Engineer: The site on this RelE family toxin, from a type II toxin-antitoxin system of Hyphomicrobiales, mixes greasy and charged side chains across helix and strand. How does a nanobody cover the greasy ones without stranding polar groups away from water?

The target is: MKVRITVEATYGDGLKALPPDRKKAANRAILKFAEEPGLPSLRFRPLRGQPNFYIINPTKGDRIILRMDGPDLYAVVDVGPHDNVYRRWDR

The starting nanobody is: AVQLQASGGGFVQPGGSLRLSCAASGFDIFYYAIGWFRQAPGKEREFVSAIFAFLGVTYYADSVKGRFTISRDNSKNTVYLQMNSLRAEDTATYYCAASRYYKMNSLSDVAYWGQGTQVTVSS

This is the structural model for those sequences.
Amino acid sequence: MKVRITVEATYGDGLKALPPDRKKAANRAILKFAEEPGLPSLRFRPLRGQPNFYIINPTKGDRIILRMDGPDLYAVVDVGPHDNVYRRWDR
Amino acid sequence: AVQLQASGGGFVQPGGSLRLSCAASGFDIFYYAIGWFRQAPGKEREFVSAIFAFLGVTYYADSVKGRFTISRDNSKNTVYLQMNSLRAEDTATYYCAASRYYKMNSLSDVAYWGQGTQVTVSS
């Protein structure tokens, strides 16, 4: 199953804080998600406490936040170390 | 205002080359898929190629793979289509297109269209 993706500037802002290898891993995870959202390594799942928001793992320590804007349509809205991402989105 | 200005069309013999340009204004193409569709007389408009520069992804219709190369000039907000080994069946009006979606699959994905530029491949 394939999904459709838009990328928001807020994702770009999150990438600025990552070193080059983790930027590459994050972008690669988005491409994998677009082609195969069910890949176990992505751990695609709802973001706790945030309706219509989802999370995937580009690496063990980083998280990408997705907003569902429709059936099979996701906006990529944030990325960063999991502590930073959970701090921004929890509350 | 959003504009896509296509240029670079012309007449060329089979086996020849052309380079199309699509200059964008009024939006940052970095977060869009930018690419090309074409339409021959009596046919439906069809996807040719697109680039999504932010993710470093390019893609092509099967009919043009290996012959066409899409690229972006980071400094000029411009996308190029290098068309090599041209054939008579490549004759069409070529339209630059922009989509918010990472991958443009159909005409309904297109948010902005440019004016066409004519490519004619003939002996």
């Amino acid at each position: 199953m394939k999904v459709r993706i838009t990328v928001e500037a807020t994702y770009g802002d999150g990438l600025k804080a990552l070193p080059p290898d983790r930027k590459k891993a994050a972008n690669r995870a988005i491409l994998k998600f677009a082609e195969e959202p069910g890949l176990p390594s992505l751990r695609f799942r709802p973001l706790r406490g945030q309706p219509n928001f989802y999370i995937i793992n580009p690496t063990k320590g980083d998280r990408i936040i997705l907003r569902m804007d429709g059936p099979d349509l996701y906006a990529v809205v944030d990325v960063g170390p999991h502590d930073n991402v959970y701090r921004r989105w929890d509350r | 205002a959003v504009q896509l200005q296509a240029s670079g069309g012309g007449f060329v013999q089979p086996g020849g080359s052309l380079r199309l340009s699509c200059a964008a204004s009024g939006f940052d193409i970095f977060y869009y898929a930018i690419g090309w569709f074409r339409q021959a007389p009596g046919k439906e408009r069809e996807f040719v190629s697109a680039i999504f520069a932010f993710l470093g992804v390019t893609y092509y219709a099967d009919s043009v793979k290996g012959r066409f190369t899409i690229s972006r000039d980071n400094s000029k907000n411009t996308v190029y289509l290098q068309m090599n080994s041209l054939r008579a069946e490549d004759t069409a009006t070529y339209y630059c297109a922009a989509s918010r979606y990472y991958k443009m699959n159909s005409l309904s994905d297109v948010a902005y269209w440019g004016q066409g530029t004519q490519v004619t491949v003939s002996s």

Analyst: Comparing each candidate with the running best helps answer that. These structures and binding effects are model predictions, so experiments might show something different. Numbering is sequential along each chain, with no antibody scheme.

Engineer: Take F54L in CDR2 with Y102L in CDR3. Phe54 lies against target Val7, Tyr11, Gly12 and Leu15. Tyr102 touches target Ile5, Leu31 and Ala34, and makes a backbone-to-backbone hydrogen bond with Ile5.

Analyst: This candidate is predicted to bind much more tightly and becomes the running best. Leu54 gives up Gly12 but gains a backbone hydrogen bond to target Asn27, while Leu102 loses only Ala34. Smaller nonpolar side chains may seat the loops better, though neither substitution can take the credit alone.

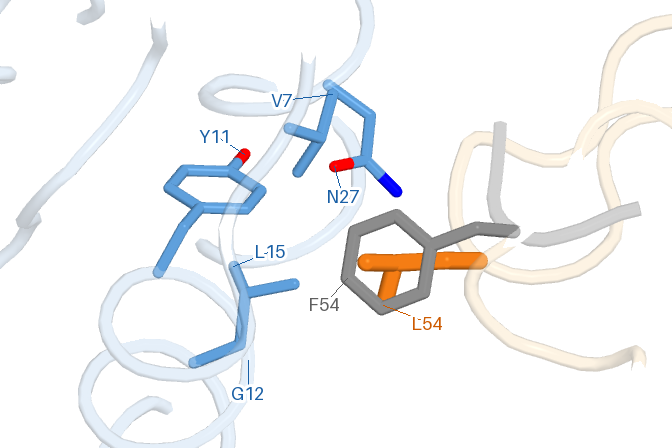
F54L beside target Val7, Tyr11, Gly12, Leu15 and Asn27, with the old side chain gray, the new one orange and target residues blue. Each close-up shows one of several predicted models, with close polar atoms joined by dashes; only those that persist from model to model count as bonds in the text.

Engineer: From there, what about L55D and R100L? Leu55 contacts target Val7, Asn27 and Ile30, and Arg100 hydrogen-bonds to the Val7 backbone.

Analyst: Predicted binding is much weaker. The pose shifts, with Asp55 against target Leu31 and Leu100 only grazing the strand. Placing a carboxylate on a greasy surface and losing a hydrogen bond could both hurt.

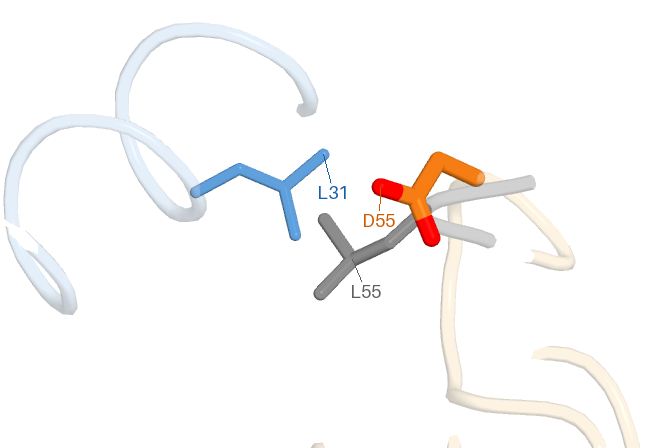
L55D near target Leu31, with the old binder superimposed on the new pose.

Engineer: Suppose R100L comes with F52E instead. Phe52 rests on target Val7, the residue Arg100 bonds to.

Analyst: That pair is also predicted to bind much more weakly. The binder moves, Glu52 meets target Leu31, and Leu100 hardly engages. Binder Leu54 loses target Leu15 and its bond to Asn27. An acid is probably a poor replacement for a ring covering valine.

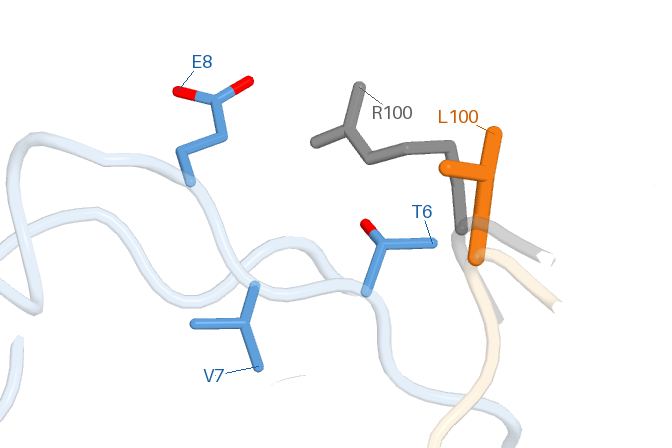
R100L beside target Thr6, Val7 and Glu8.

Engineer: How do V57S and L102Y fare? Val57 and Leu102 both touch target Leu31, and Leu102 also holds Ile5.

Analyst: Together they are predicted to bind much more weakly. Ser57 has no steady contact here, Tyr102 reaches target Ala34, and binder Leu55 leaves target Val7. The combination may fit poorly around Leu31, which says little about either substitution alone.

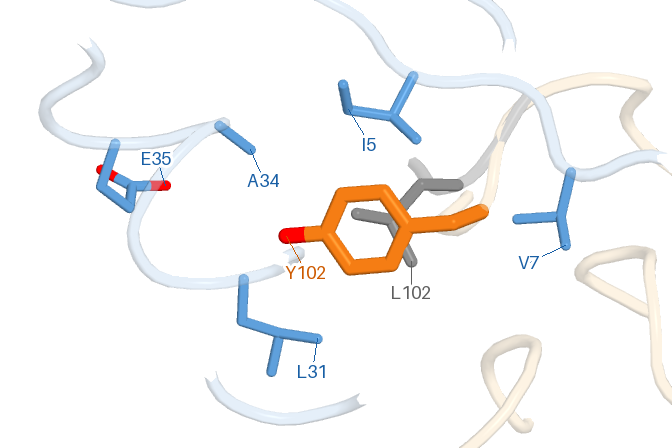
L102Y among target Ile5, Val7, Leu31, Ala34 and Glu35.

Engineer: And L102Y with Y101T? Next to Leu102's place on target Ile5, Tyr101 spans target Arg4, Thr6 and Leu73.

Analyst: Expected binding falls sharply. Tyr102 keeps the backbone bond, but Thr101 merely brushes the strand. Threonine seems too short to replace the broad face of the ring.

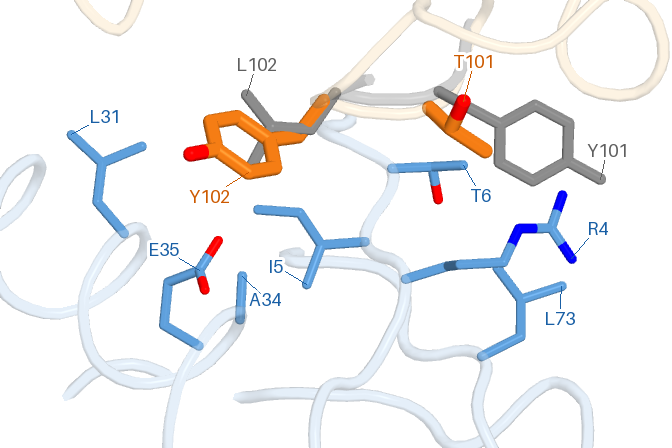
L102Y and Y101T with target Arg4, Ile5, Thr6, Leu31 and Leu73.

Engineer: Consider F52H and L102K, where Phe52 covers target Val7 and Leu102 covers Ile5 and Leu31.

Analyst: The candidate is predicted to bind far more weakly. It has no reliable placement, so its contacts cannot explain why. Both substitutions add polarity where the partners were hydrocarbon, a plausible cost.

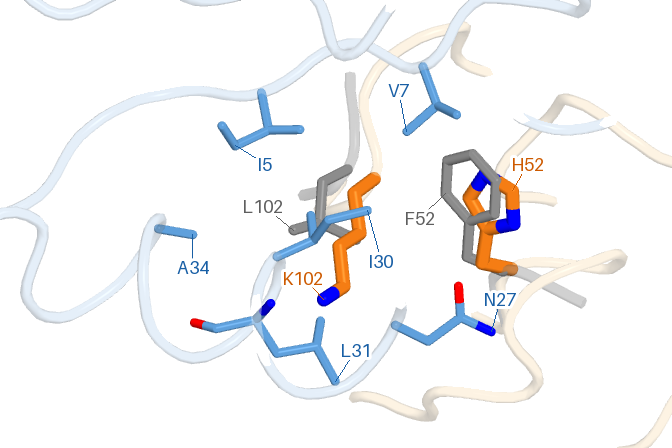
L102K and F52H overlaid on the earlier design's pose, near target Ile5, Val7 and Leu31.

Engineer: What of two amides, V57N and Y101Q? Val57 sits on target Leu31, and Tyr101 on Arg4, Thr6 and Leu73.

Analyst: Much weaker binding is predicted. Asn57 scarcely reaches Leu31, and Gln101 retains only Arg4. The salt bridge from binder Asp109 to target Arg4 also disappears, so the loss may reflect a looser hold along the strand.

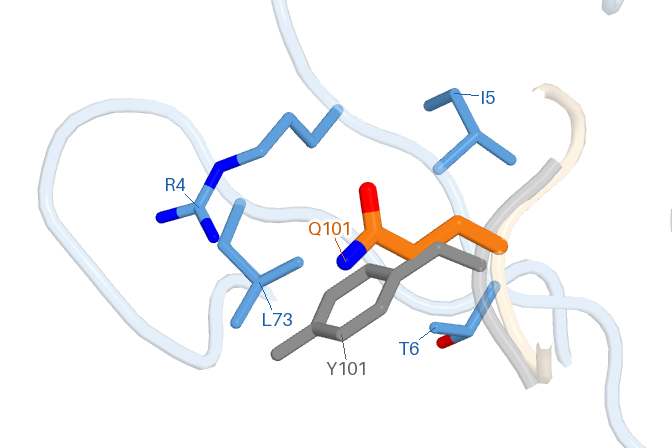
Y101Q beside target Arg4, Ile5, Thr6 and Leu73.

Engineer: Take L55I with L102E. Leu55 meets target Val7, Asn27 and Ile30, while Leu102 meets Ile5 and Leu31.

Analyst: This one is predicted to bind more weakly. Ile55 keeps the same partners, though binder Leu54 loses target Leu15. Glu102 adds a hydrogen bond to the Ile5 backbone but leaves Leu31. That bond may not repay the cost of partly burying a charge.

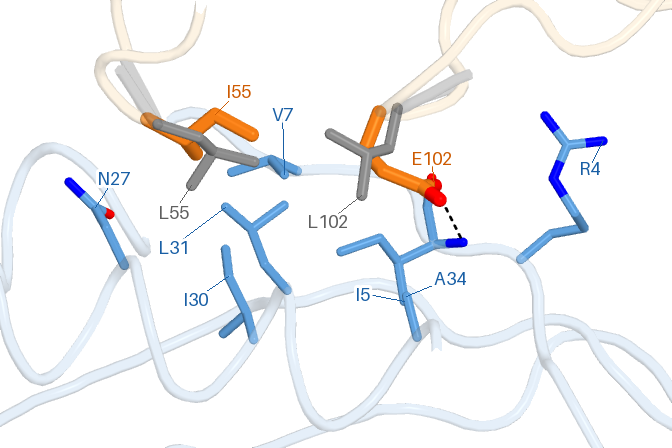
L55I and L102E with target Ile5, Val7, Asn27, Ile30 and Leu31.

Engineer: In CDR1, binder Tyr31 touches target Ala9. What happens with Y31F plus L55N, at the leucine covering target Val7, Asn27 and Ile30?

Analyst: Modelled binding weakens greatly. Phe31 moves onto target Val7, Tyr11, Gly12 and Leu15, and Asn55 onto target Leu31. Binder Leu54 loses Leu15 and its hydrogen bond. The ring's new contacts apparently cannot offset a disturbed CDR2.

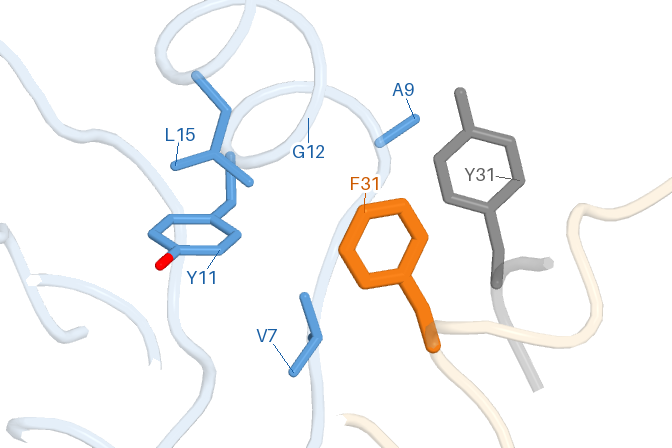
Y31F near target Val7, Ala9, Tyr11, Gly12 and Leu15.

Engineer: Y101W and L102F enlarge both the tyrosine over target Arg4, Thr6 and Leu73 and the leucine over Ile5 and Leu31. What follows?

Analyst: The nanobody is predicted to bind much more weakly, and its pose is uncertain. Crowding along the strand is possible, but there are no dependable contacts to confirm it.

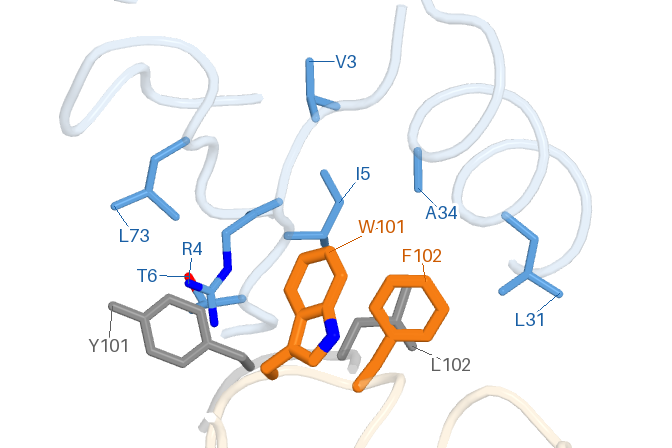
Y101W and L102F with target Arg4, Ile5, Thr6, Leu31 and Leu73.

Engineer: What about V57M and L102W, at two binder positions that share target Leu31?

Analyst: Again the prediction is far weaker binding. Met57 keeps Leu31, Trp102 keeps leucine's partners and adds target Ala34, and binder Leu55 loses target Val7. Extra bulk may strain the fit, although these contacts hardly explain so large a drop.

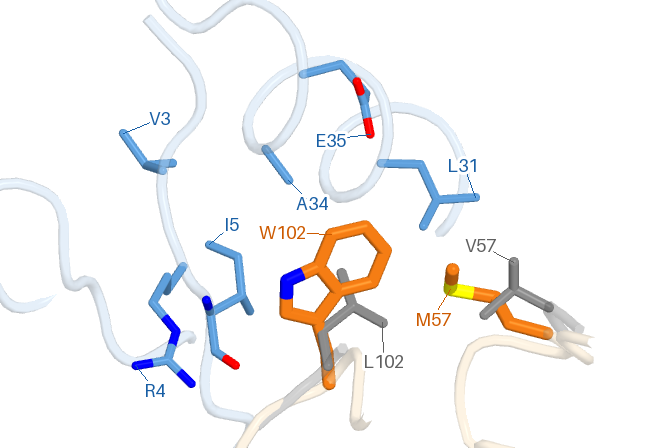
L102W and V57M near target Ile5, Leu31, Ala34 and Glu35.

Engineer: Pair L102Y with L107A. Leu102 lies on target Ile5 and Leu31, whereas Leu107 has no steady target contact.

Analyst: That candidate is predicted to bind more weakly. Tyr102 adds target Ala34, and Ala107 stays uninvolved. The contacts leave the decline unexplained, though Leu107 might help shape its own loop.

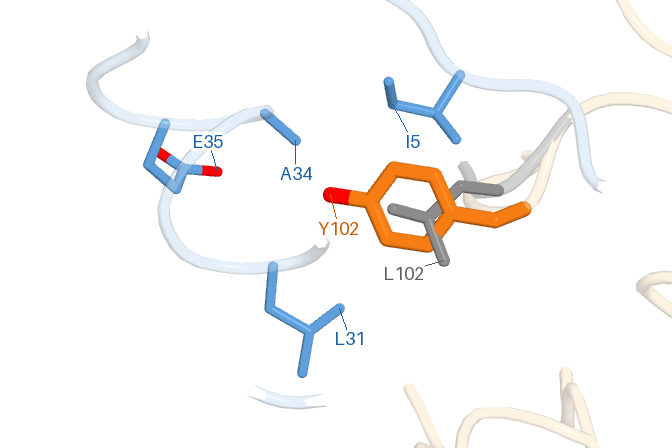
L102Y beside target Ile5, Leu31, Ala34 and Glu35.

Engineer: And the same L102Y substitution with N105T? Asn105 only brushes target Arg4.

Analyst: Predicted binding is about unchanged, so the running best stays. Tyr102 again reaches target Ala34, and Thr105 makes no lasting contact. Either tyrosine costs little here or threonine compensates for it.

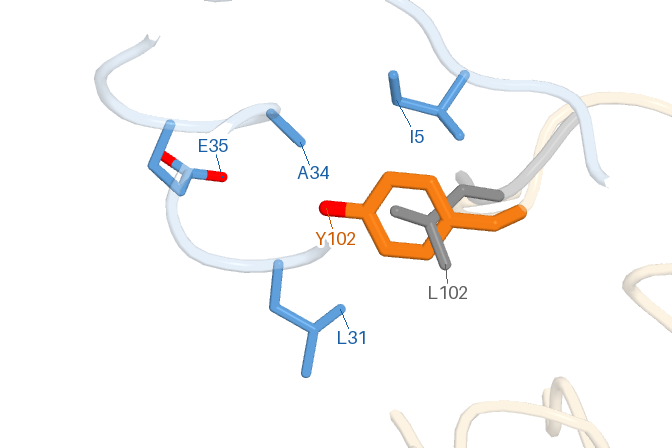
L102Y with target Ile5, Leu31, Ala34 and Glu35 around it.

Engineer: How about L55Q and L102S? These replace the leucines on target Val7, Asn27 and Ile30, and on Ile5 and Leu31.

Analyst: The result is predicted to bind far more weakly. No trustworthy pose emerges, so the likely reason, lost nonpolar cover in both loops, rests on chemistry alone.

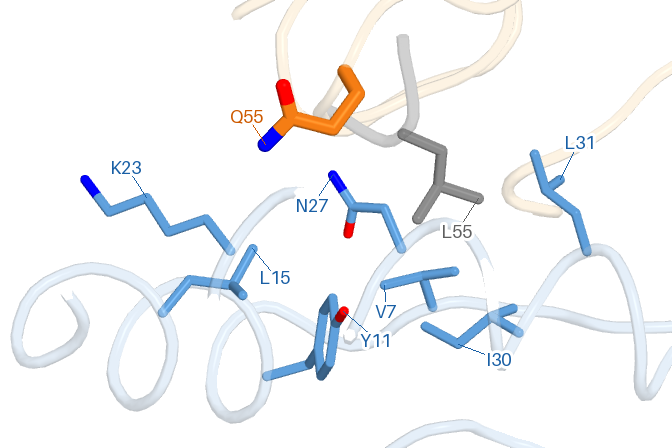
L55Q overlaid on the earlier design's pose, near target Val7, Asn27, Ile30 and Leu31.

Engineer: Consider L54F with R100T. Leu54 touches target Val7, Tyr11 and Leu15 and bonds to Asn27, while Arg100 bonds to the Val7 backbone.

Analyst: Computed binding is much weaker, with no clear placement to interpret. Phenylalanine may suit this spot less well, and threonine lacks arginine's reach, but their effects cannot be separated.

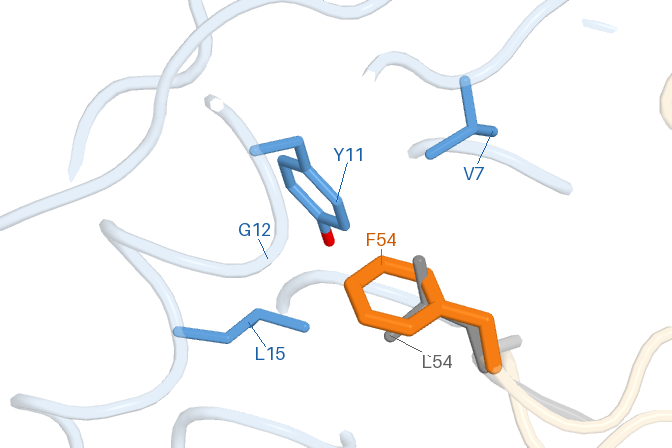
L54F beside target Val7, Tyr11, Gly12 and Leu15.

Engineer: What do L102V and N105T do? Leu102 contacts target Ile5 and Leu31, and Asn105 grazes target Arg4.

Analyst: This candidate is predicted to bind more tightly, and both substitutions enter the running best. Val102 leaves Leu31 but keeps its packing and backbone bond with Ile5. Thr105 has no steady partner, and binder Tyr31 gains target Glu8. Valine's preference for an extended backbone may support the strand pairing, although Thr105 could contribute too.

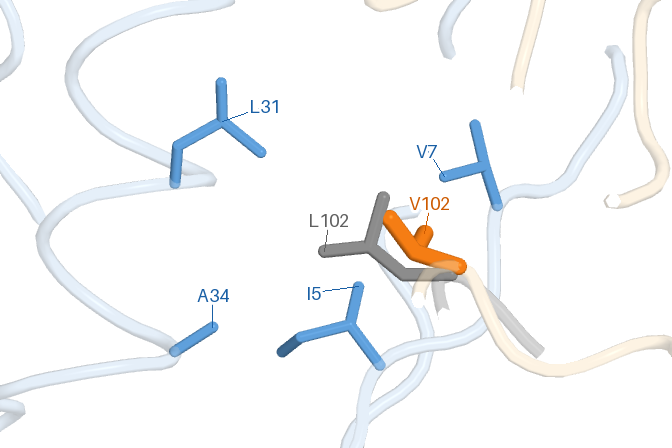
L102V among target Ile5, Val7, Leu31 and Ala34.

Engineer: On that background, take Y31P and L55I. Tyr31 now touches target Glu8 and Ala9, and Leu55 touches Asn27 and Ile30.

Analyst: Weaker binding is predicted. Ile55 keeps both partners, but Pro31 only skims target Val7, and binder Leu54 loses its bond to Asn27. Proline probably sacrifices the ring's reach and may also bend CDR1.

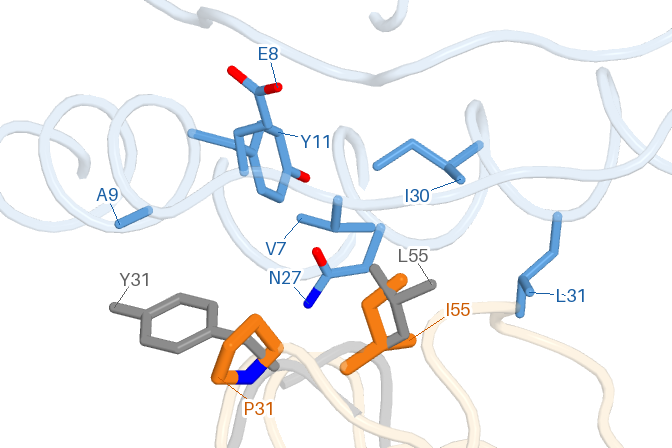
L55I and Y31P with target Val7, Glu8, Ala9, Asn27 and Ile30.

Engineer: What about A53I and V57S? Ala53 has no steady target contact, and Val57 rests on target Leu31.

Analyst: The pair is predicted to bind more tightly and is carried forward. Ile53 makes no steady contact either, while Ser57 touches Leu31 in this setting. Binder Tyr31 gains target Val7 and Gly12, and Leu55 gains target Leu31, although Leu54 loses Val7 and its Asn27 bond. Ile53 may reshape CDR2 so that serine fits, which could explain why V57S fares differently alongside L102Y.

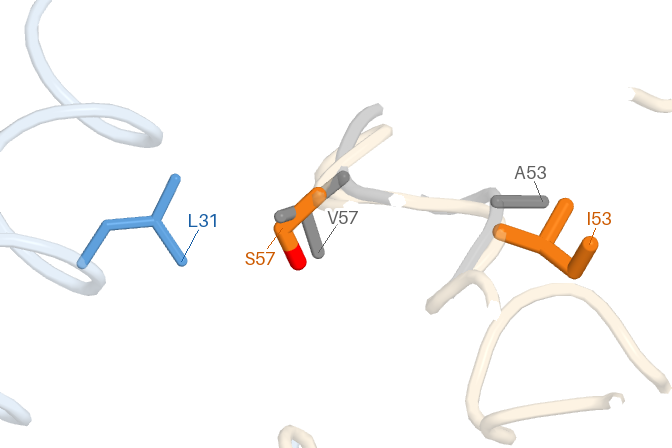
V57S and A53I with target Leu31.

Engineer: Which design is best overall?

Analyst: That one, carrying A53I, F54L, V57S, Y102V and N105T relative to the start. It is predicted to bind much more tightly than the starting nanobody, with a confidently modelled interface.

Its sequence is: AVQLQASGGGFVQPGGSLRLSCAASGFDIFYYAIGWFRQAPGKEREFVSAIFILLGSTYYADSVKGRFTISRDNSKNTVYLQMNSLRAEDTATYYCAASRYVKMTSLSDVAYWGQGTQVTVSS

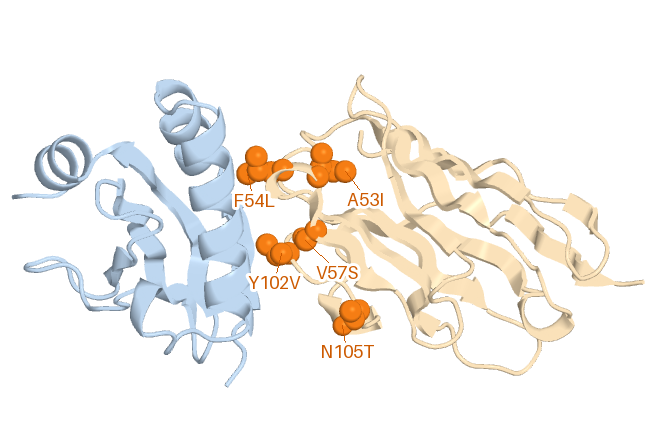
The whole final complex, with the target pale blue, the binder pale orange and side chains that differ from the start as orange spheres.

Engineer: So what does this target want from a binder?

Analyst: Along the strand, the predictions favor a compact nonpolar residue at binder position 102, with its backbone bonded to target Ile5. Tyrosine can be tolerated there, but reaching target Ala34 brings no evident gain. They also favor Tyr101 across target Arg4, Thr6 and Leu73, with binder Asp109 pairing with Arg4.

Toward the helices, they favor binder Leu54 on target Tyr11 and Leu15, Leu55 on target Asn27, Ile30 and Leu31, Phe52 on target Val7, and Tyr31 around target Ala9. Ile53 with Ser57, like Val102 with Thr105, is supported only as a pair. Arg100 seems worth keeping despite having no steady contact in the final design, since every candidate replacing it is predicted to bind much more weakly.

The predictions argue against charged or strongly polar replacements at 52, 55 and 102, against replacing Tyr101, and against enlarging 57 and 102 together. Because the substitutions all come in pairs, each single-position preference remains an inference.